Biochemist: The target is the iron-only hydrogenase system regulator, and the binder is a 68-residue minibinder.

Target sequence: METRIAVIGIVVEEEESVELLNDILHEYRQHIIGRMGIPYPKKQVSIISIAVDAPQSIISALTGKIGKLKGISSKTAYQGKQA

Starting binder: SEQEDRAEFDRLSAQVAEAARERGWTDEDAQGFVASMRAFAESLVGRLGDAELLVVVAQALLDLIESQ

The predicted pose of the binder on its target:
């Protein structure tokens, strides 16, 4: 089973969604190799960056669940653009 | 190479700060964010030994800020 490393950047604009996001991240915690959060200066929200090491199917499931949350946006970058 | 990855990280970091300032962040907040980003990226490199992770972190966060 091959795995990939990805970094997912997340902006949470809805405080209610923070708990839901944390539940998702807890579910996938075995795949998370690092996490950073800082408050967003213009709003009372967080910018969260997580690094994951997992099979693509797991990364896709994680990003899909994050994408369903109201008031959350994310962008993902992958390690290894090796041909 | 690590040298190339670190150079690319520095270039992307400047772009992150610029993108944040374009979106109304103060210089102080933009530089603070870049410092936090660097600390996170360096911690990953220190644990995994792969400088490409600097670039991966910076690219994800640049894309995120630019999407705002």
């Amino acid at each position: 089973m091959e795995t990939r490393i990805a970094v997912i950047g997340i902006v949470v604009e809805e405080e209610e969604s923070v708990e839901l996001l944390n539940d998702i991240l807890h579910e996938y915690r075995q795949h998370i190799i690092g996490r950073m959060g800082i408050p967003y200066p213009k709003k009372q929200v967080s910018i969260i960056s997580i690094a994951v090491d997992a099979p693509q199917s797991i990364i896709s499931a994680l990003t899909g669940k994050i994408g369903k949350l109201k008031g959350i946006s994310s962008k993902t970058a992958y390690q290894g653009k090796q041909a | 190479s690590e040298q190339e990855d670190r150079a690319e990280f520095d270039r992307l970091s400047a772009q992150v700060a610029e993108a944040a300032r374009e979106r109304g962040w103060t210089d102080e907040d933009a530089q603070g964010f870049v410092a936090s980003m660097r600390a996170f990226a360096e911690s990953l490199v220190g644990r995994l030994g792969d400088a490409e992770l600097l670039v991966v972190v910076a690219q994800a966060l640049l894309d995120l800020i630019e999407s705002q």

What does the site look like?

Structural biologist: It is mostly a sheet of strands. The target offers hydrophobic side chains such as I5, V7, V11, M36, I38 and I47, bordered by polar ones such as K42, K75 and Q79. The binder covers it mainly with helices 2 and 3 and the adjoining loops. All structures and outcomes here are computed predictions, not measurements.

Biochemist: Each variant is compared with the best design so far, the reference. What does D29N in helix 2 do?

Structural biologist: It is predicted to diminish binding. Both aspartate and asparagine lie against target P41, so the contacts don't explain the drop, though losing the negative charge may matter.

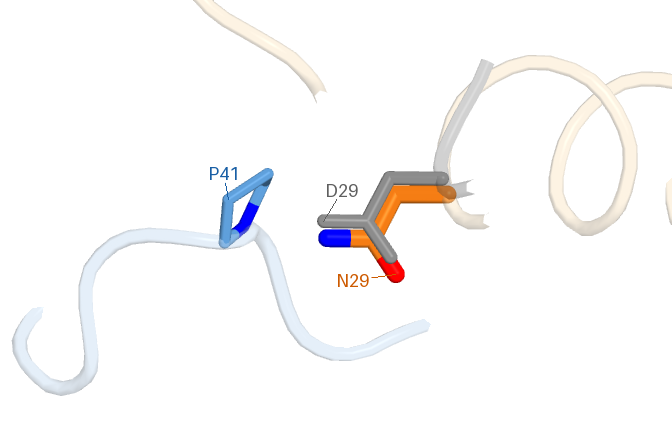
D29N beside target P41, with the old side chain gray, the new one orange and target residues blue. These views use one predicted model apiece and draw its polar contacts as dashes; a bond that most other predictions lack is treated as absent in the text.

Biochemist: And L53H, in helix 3?

Structural biologist: That ranks higher and becomes the reference. Histidine keeps leucine's contacts with target I5 and Q79, while binder R47 and L48 gain packing against target I33. A polar ring may suit this partly polar edge, or the benefit may come from how the neighbors settle.

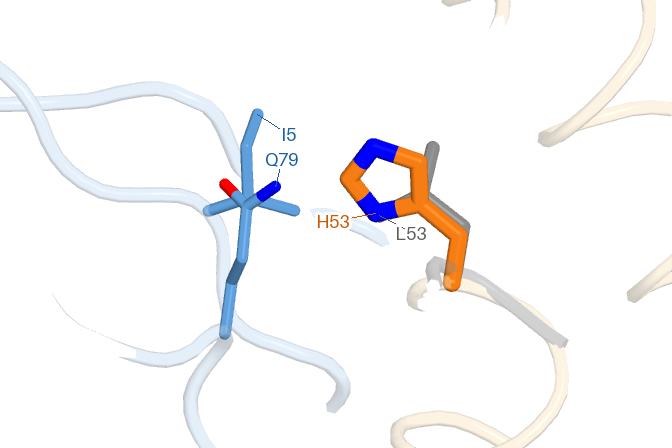
L53H with target I5 and Q79.

Biochemist: What about W25V+F40Q?

Structural biologist: Predicted affinity decreases sharply. In the loop before helix 2, valine still meets target Y40 and P41 but lacks tryptophan's reach to I47. In helix 2, F40 covers target G34, R35, M36, S49 and I50, whereas glutamine rests on M36 and hydrogen bonds to S49. Binder Q68 also loses its hydrogen bond to target S73. Lost hydrophobic coverage is a likely cause, at either position or both.

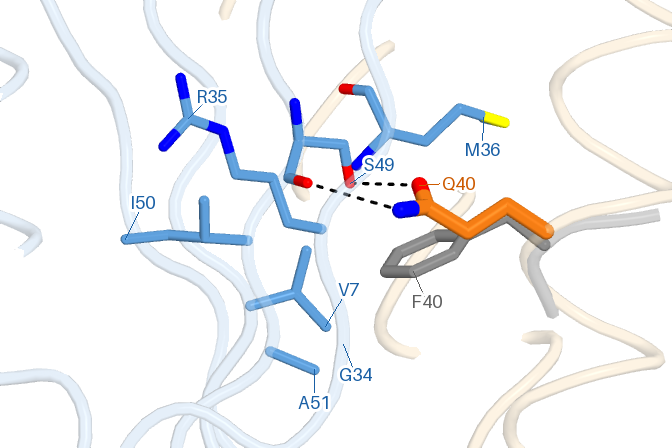
F40Q among target G34, R35, M36, S49 and I50.

Biochemist: How does W25Q+H53G fare?

Structural biologist: It ranks far lower, and the binder cannot be placed reliably. The replacements remove the ring that meets target Y40, P41 and I47 and the side chain that meets I5 and Q79, plausibly loosening separate parts of the interface at once.

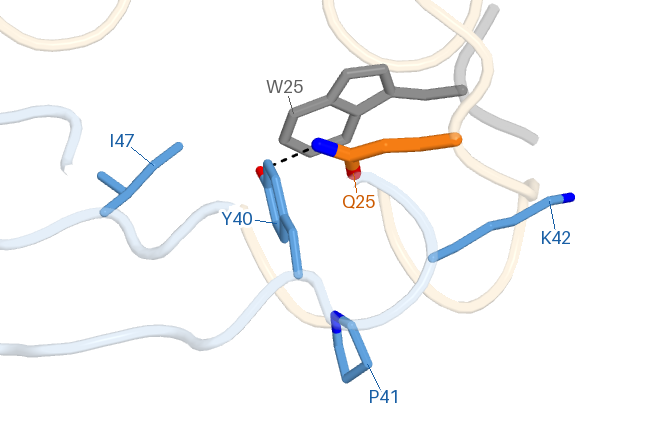
W25Q with target Y40, P41, K42 and I47.

Biochemist: And F40Q+D63E?

Structural biologist: This pair is predicted to diminish binding greatly. In helix 3, glutamate lies against target K75 as aspartate does. Binder Q40 touches target M36 and hydrogen bonds to the G37 backbone, giving up the ring's broad coverage. I suspect that loss, although the variant doesn't isolate it.

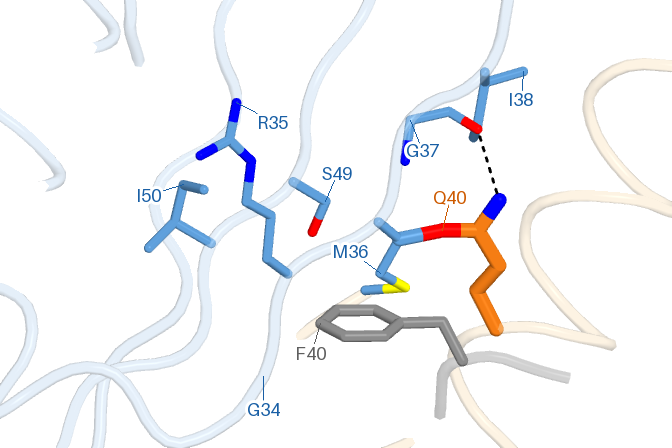
F40Q near target M36, G37, I38 and S49.

Biochemist: What happens with V57I+L64W, both in helix 3?

Structural biologist: Predicted affinity decreases steeply, with no dependable model of the complex. In the reference, V57 sits on target V7, and L64 fits against G9, I10, V11, S74 and K75. Both replacements add bulk where the helix already meets the sheet, so crowding is a reasonable guess.

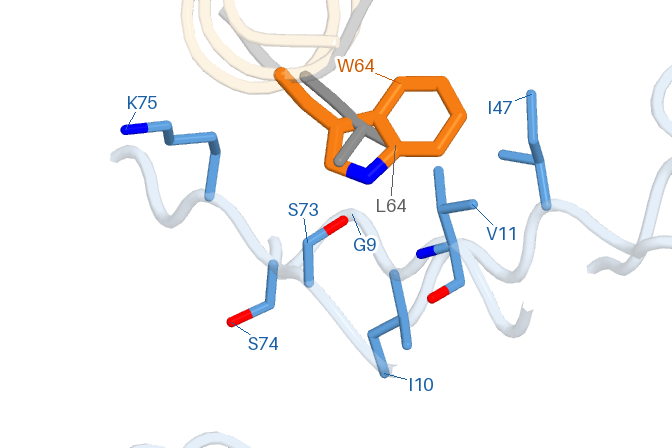
L64W laid onto the earlier design's pose, with target G9, I10, V11, S74 and K75.

Biochemist: What does F40M do alone?

Structural biologist: It ranks lower. Methionine keeps target M36, S49 and I50 and adds A51, but leaves G34 and R35. Glycine has no side chain, so the strand is open there, and a flat ring probably covers it better than a flexible chain.

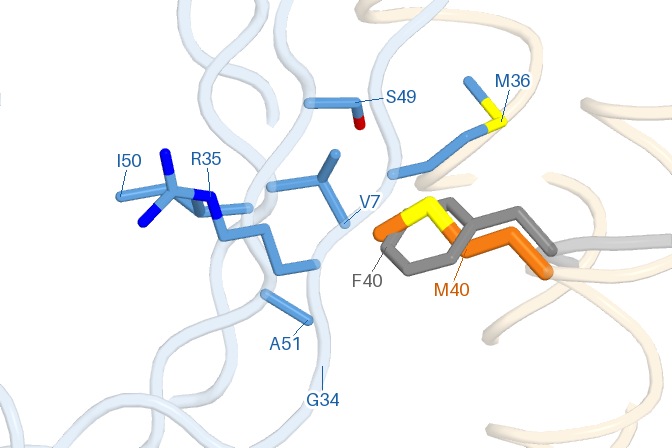
F40M with target G34, R35, M36, S49, I50 and A51.

Biochemist: And F40V?

Structural biologist: It is predicted to diminish binding severely, and the binder's placement becomes uncertain. Valine is short and branched, presumably unable to span the target strands carrying M36 and S49. Being hydrophobic seems insufficient here.

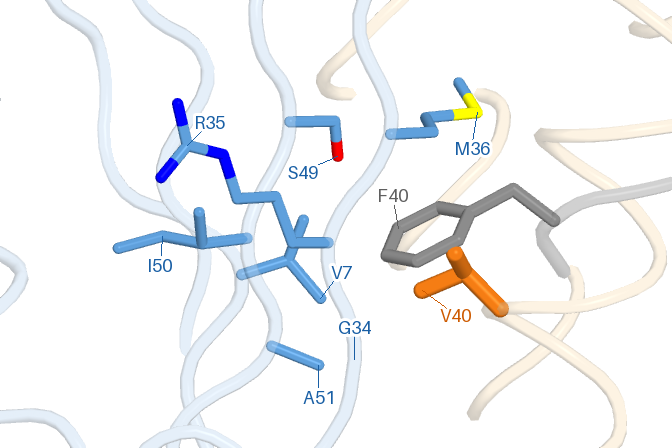
F40V with nearby target residues, including G34, M36 and S49.

Biochemist: What about E18Q+L64V?

Structural biologist: Predicted affinity increases, and both replacements join H53 in the reference. Position 18, in helix 1, has no consistent target contact either way. V64 keeps leucine's target partners and adds S73, suggesting that a compact side chain fits well. Elsewhere, binder W25 and D29 leave target P41, and F40 leaves I50. D29 now packs against and hydrogen bonds to target Y40 and forms a salt bridge with K42. Neither replacement can take the credit alone.

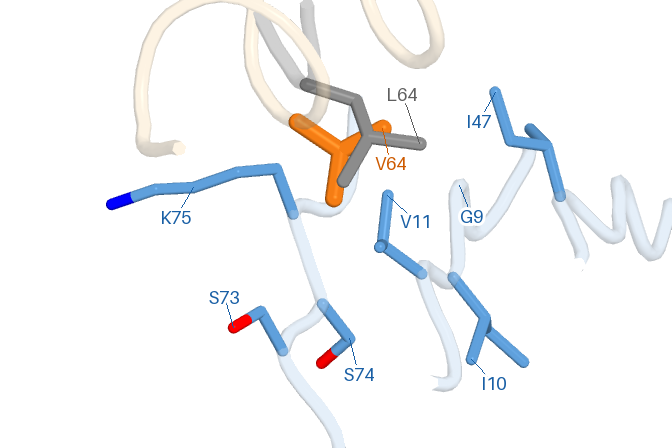
L64V against target G9, I10, V11, S73, S74 and K75.

Biochemist: How does R47Y+D63E compare?

Structural biologist: It ranks far lower. In helix 2, tyrosine stays against target I33 but loses arginine's hydrogen bond to that backbone. E63 adds a salt bridge to target K81, yet binder D29 loses its polar links to Y40 and K42, and Q59 leaves target A77. The new bridge and some extra packing apparently don't compensate.

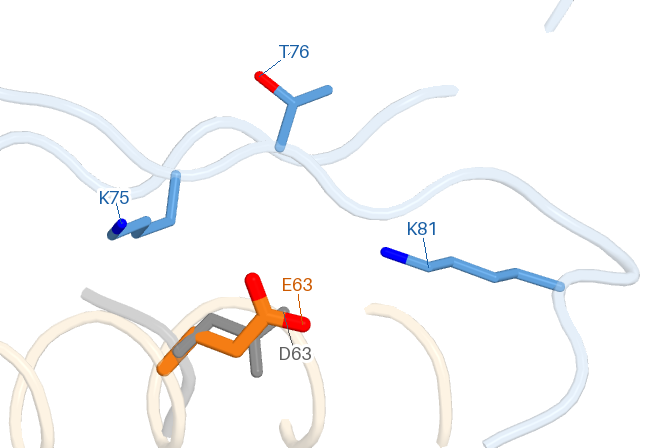
D63E with target K75, T76 and K81.

Biochemist: And F33M+F40K, both in helix 2?

Structural biologist: Modelled affinity decreases greatly, and no trustworthy arrangement emerges. In the reference, F33 contacts target I38 and I47. Lysine at 40 would bring a charge onto the patch around target M36, close to R35. That seems costly, though F33M may contribute.

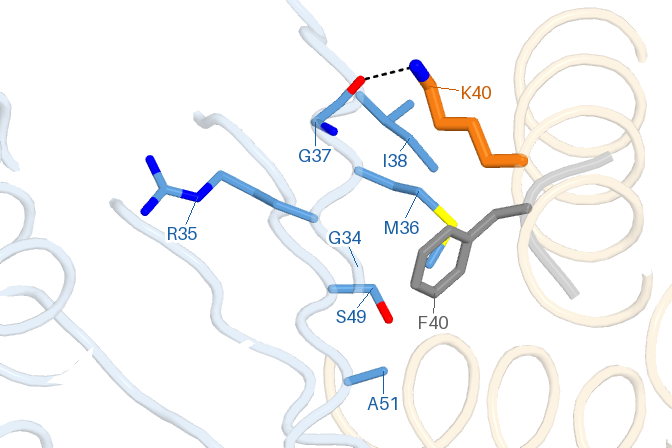
F40K near target G34, R35, M36 and S49.

Biochemist: What comes of E52D+V57F in helix 3?

Structural biologist: It ranks far lower, with the docking unresolved. E52 lies along target Q79 and hydrogen bonds to the G80 backbone, which the shorter aspartate might not reach. Phenylalanine may also be too large for valine's place against target V7.

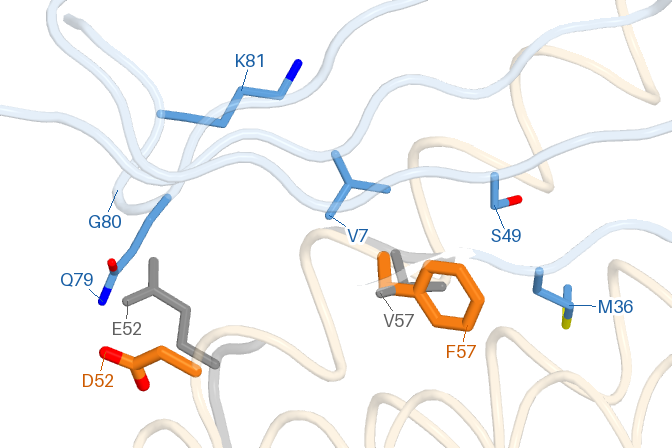
E52D+V57F with target V7, M36, S49, Q79 and G80.

Biochemist: What about R23V, in helix 1?

Structural biologist: It is predicted to diminish binding. In the reference, R23 makes a backbone hydrogen bond to target K43. Valine has no lasting contact, and binder D29 loses its hydrogen bond to target Y40. Valine is less suited to helices, so it may shift the backbone leading into the loop.

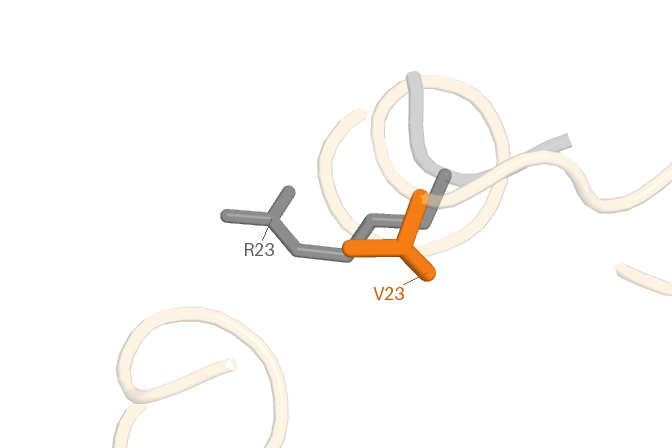
R23V, with no target residue close enough to be drawn.

Biochemist: And D50A+D63G?

Structural biologist: Predicted affinity decreases markedly. Alanine removes the hydrogen bond from the loop before helix 3 to target Q79, although binder E52 gains one there. Glycine hardly reaches target K75 and may destabilize helix 3. Binder D29 also loses target Y40 and K42, so several losses could add up.

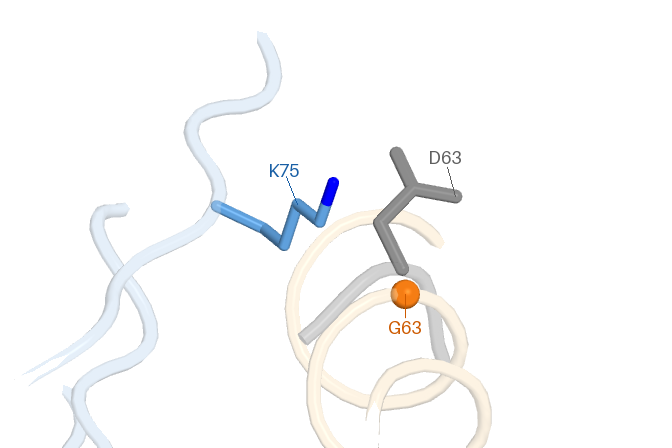
D63G beside target K75.

Biochemist: How does S36G+F40W do?

Structural biologist: It ranks far lower. Tryptophan keeps phenylalanine's target contacts and adds A51, while glycine only grazes M36 and I38, where serine rests against I38. Those contacts hardly explain so large a drop. Glycine may weaken helix 2, or the larger ring may fit with strain.

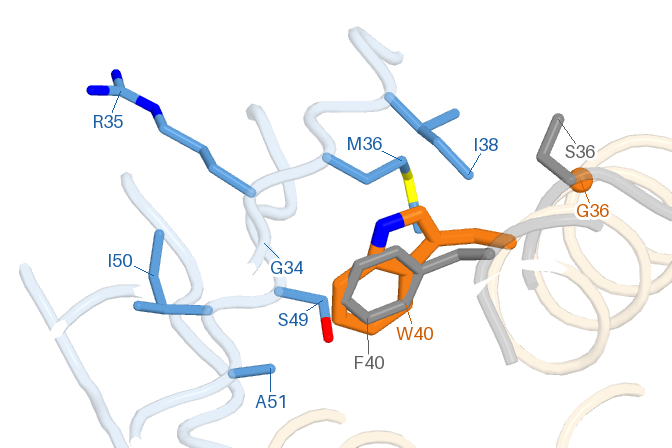
S36G+F40W with target G34, R35, M36, I38, S49 and A51.

Biochemist: What about F33L+H53L?

Structural biologist: It is predicted to boost binding and becomes the reference. L33 only brushes target I38 and I47, and L53 keeps Q79 but not I5. Binder L48, L61 and I65 also lose contacts, so the contacts don't explain the gain. Since histidine outranks leucine at 53 in the earlier background, F33L may be responsible, but it isn't tested alone.

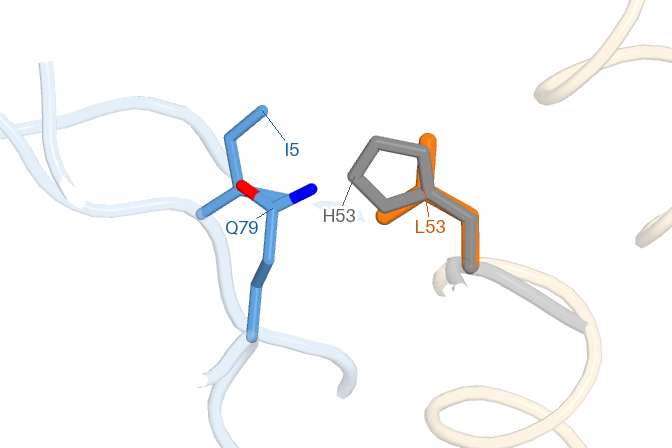
H53L with target I5 and Q79.

Biochemist: And L33F+S36I?

Structural biologist: Predicted affinity decreases sharply. Phenylalanine restores fuller contact with target I38 and I47, and isoleucine reaches M36 as well as I38. Added contact doesn't account for a decline, but enlarging both side chains around target I38 might keep helix 2 from seating well.

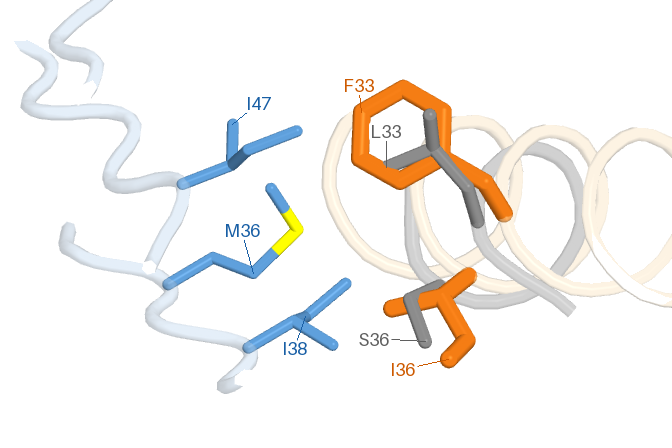
L33F+S36I with target M36, I38 and I47.

Biochemist: What does L53K+V56S do?

Structural biologist: It ranks far lower. Lysine touches target I5 and Q79, but serine retains only V7 from valine's contacts with V7, A77, Y78 and Q79. The binder's hydrogen bonds to target G80 and S73 also disappear, as does Q59's contact with A77. Making this face polar probably loosens helix 3 along its length.

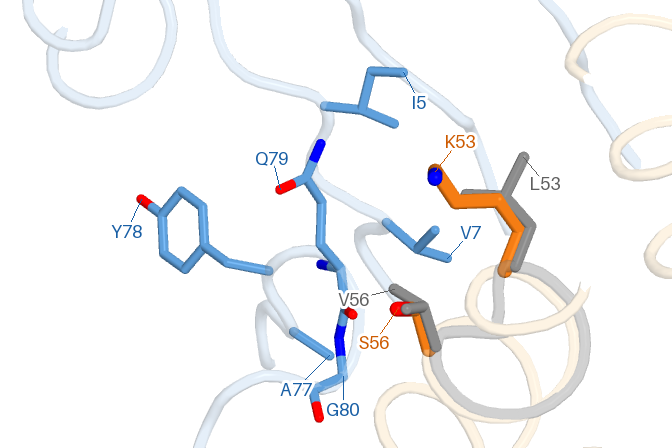
L53K+V56S with target I5, V7, A77, Y78 and Q79.

Biochemist: And R47K?

Structural biologist: Predicted affinity is essentially unchanged, and the reference keeps arginine. Lysine also hydrogen bonds to the backbone of target I33, suggesting that either long, positively charged donor can serve.

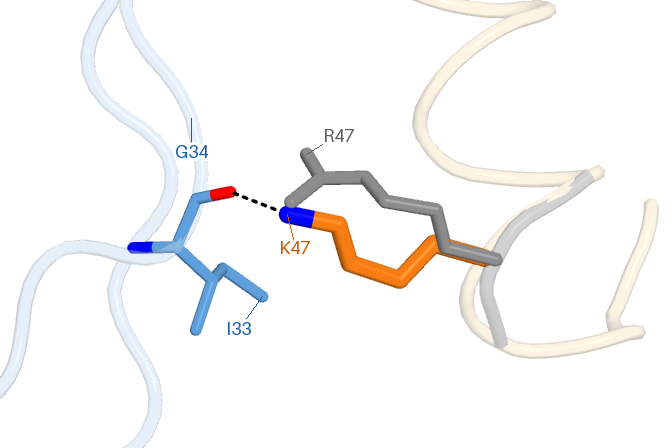
R47K beside target I33 and G34.

Biochemist: Which design is best overall?

Structural biologist: The one carrying E18Q+F33L+L64V, with position 53 back at leucine. It ranks far higher than the start, and its interface is predicted with confidence.

Final binder: SEQEDRAEFDRLSAQVAQAARERGWTDEDAQGLVASMRAFAESLVGRLGDAELLVVVAQALLDVIESQ

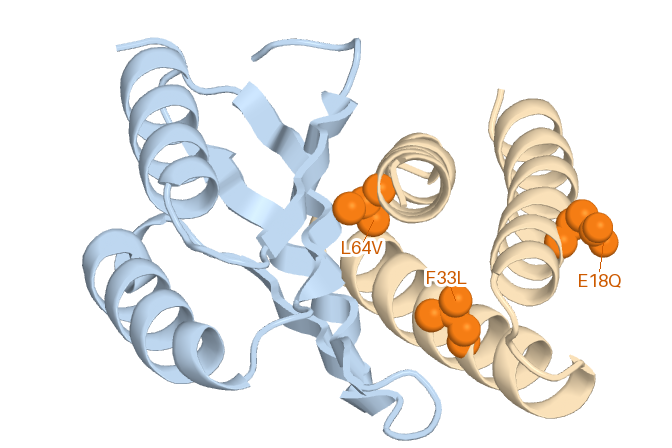
The final complex, with the target pale blue, the binder pale orange and side chains that differ from the start as orange spheres.

Biochemist: So what does this target want from a binder?

Structural biologist: The predictions favor closely fitted hydrophobic side chains over the sheet. The clearest case is binder F40, across target G34, R35, M36 and S49, since every variant replacing it ranks lower. Evidence from paired replacements also favors tryptophan at 25, compact valines at 56, 57 and 64, and leucine at 33 beside a small serine at 36. Position 53 accommodates leucine or histidine.

Around the rim, the favored design has polar links from binder D29 to target Y40 and K42, D50 to Q79, E52 to G80, and Q68 to S73, with D63 against target K75. The predictions support keeping arginine at 23 and arginine or lysine at 47. They argue against short or polar residues at 40 and, less directly, against a polar residue at 56, extra bulk at 36, 57 or 64, and glycine in the contacting helices. More contacts alone do not mean higher predicted affinity.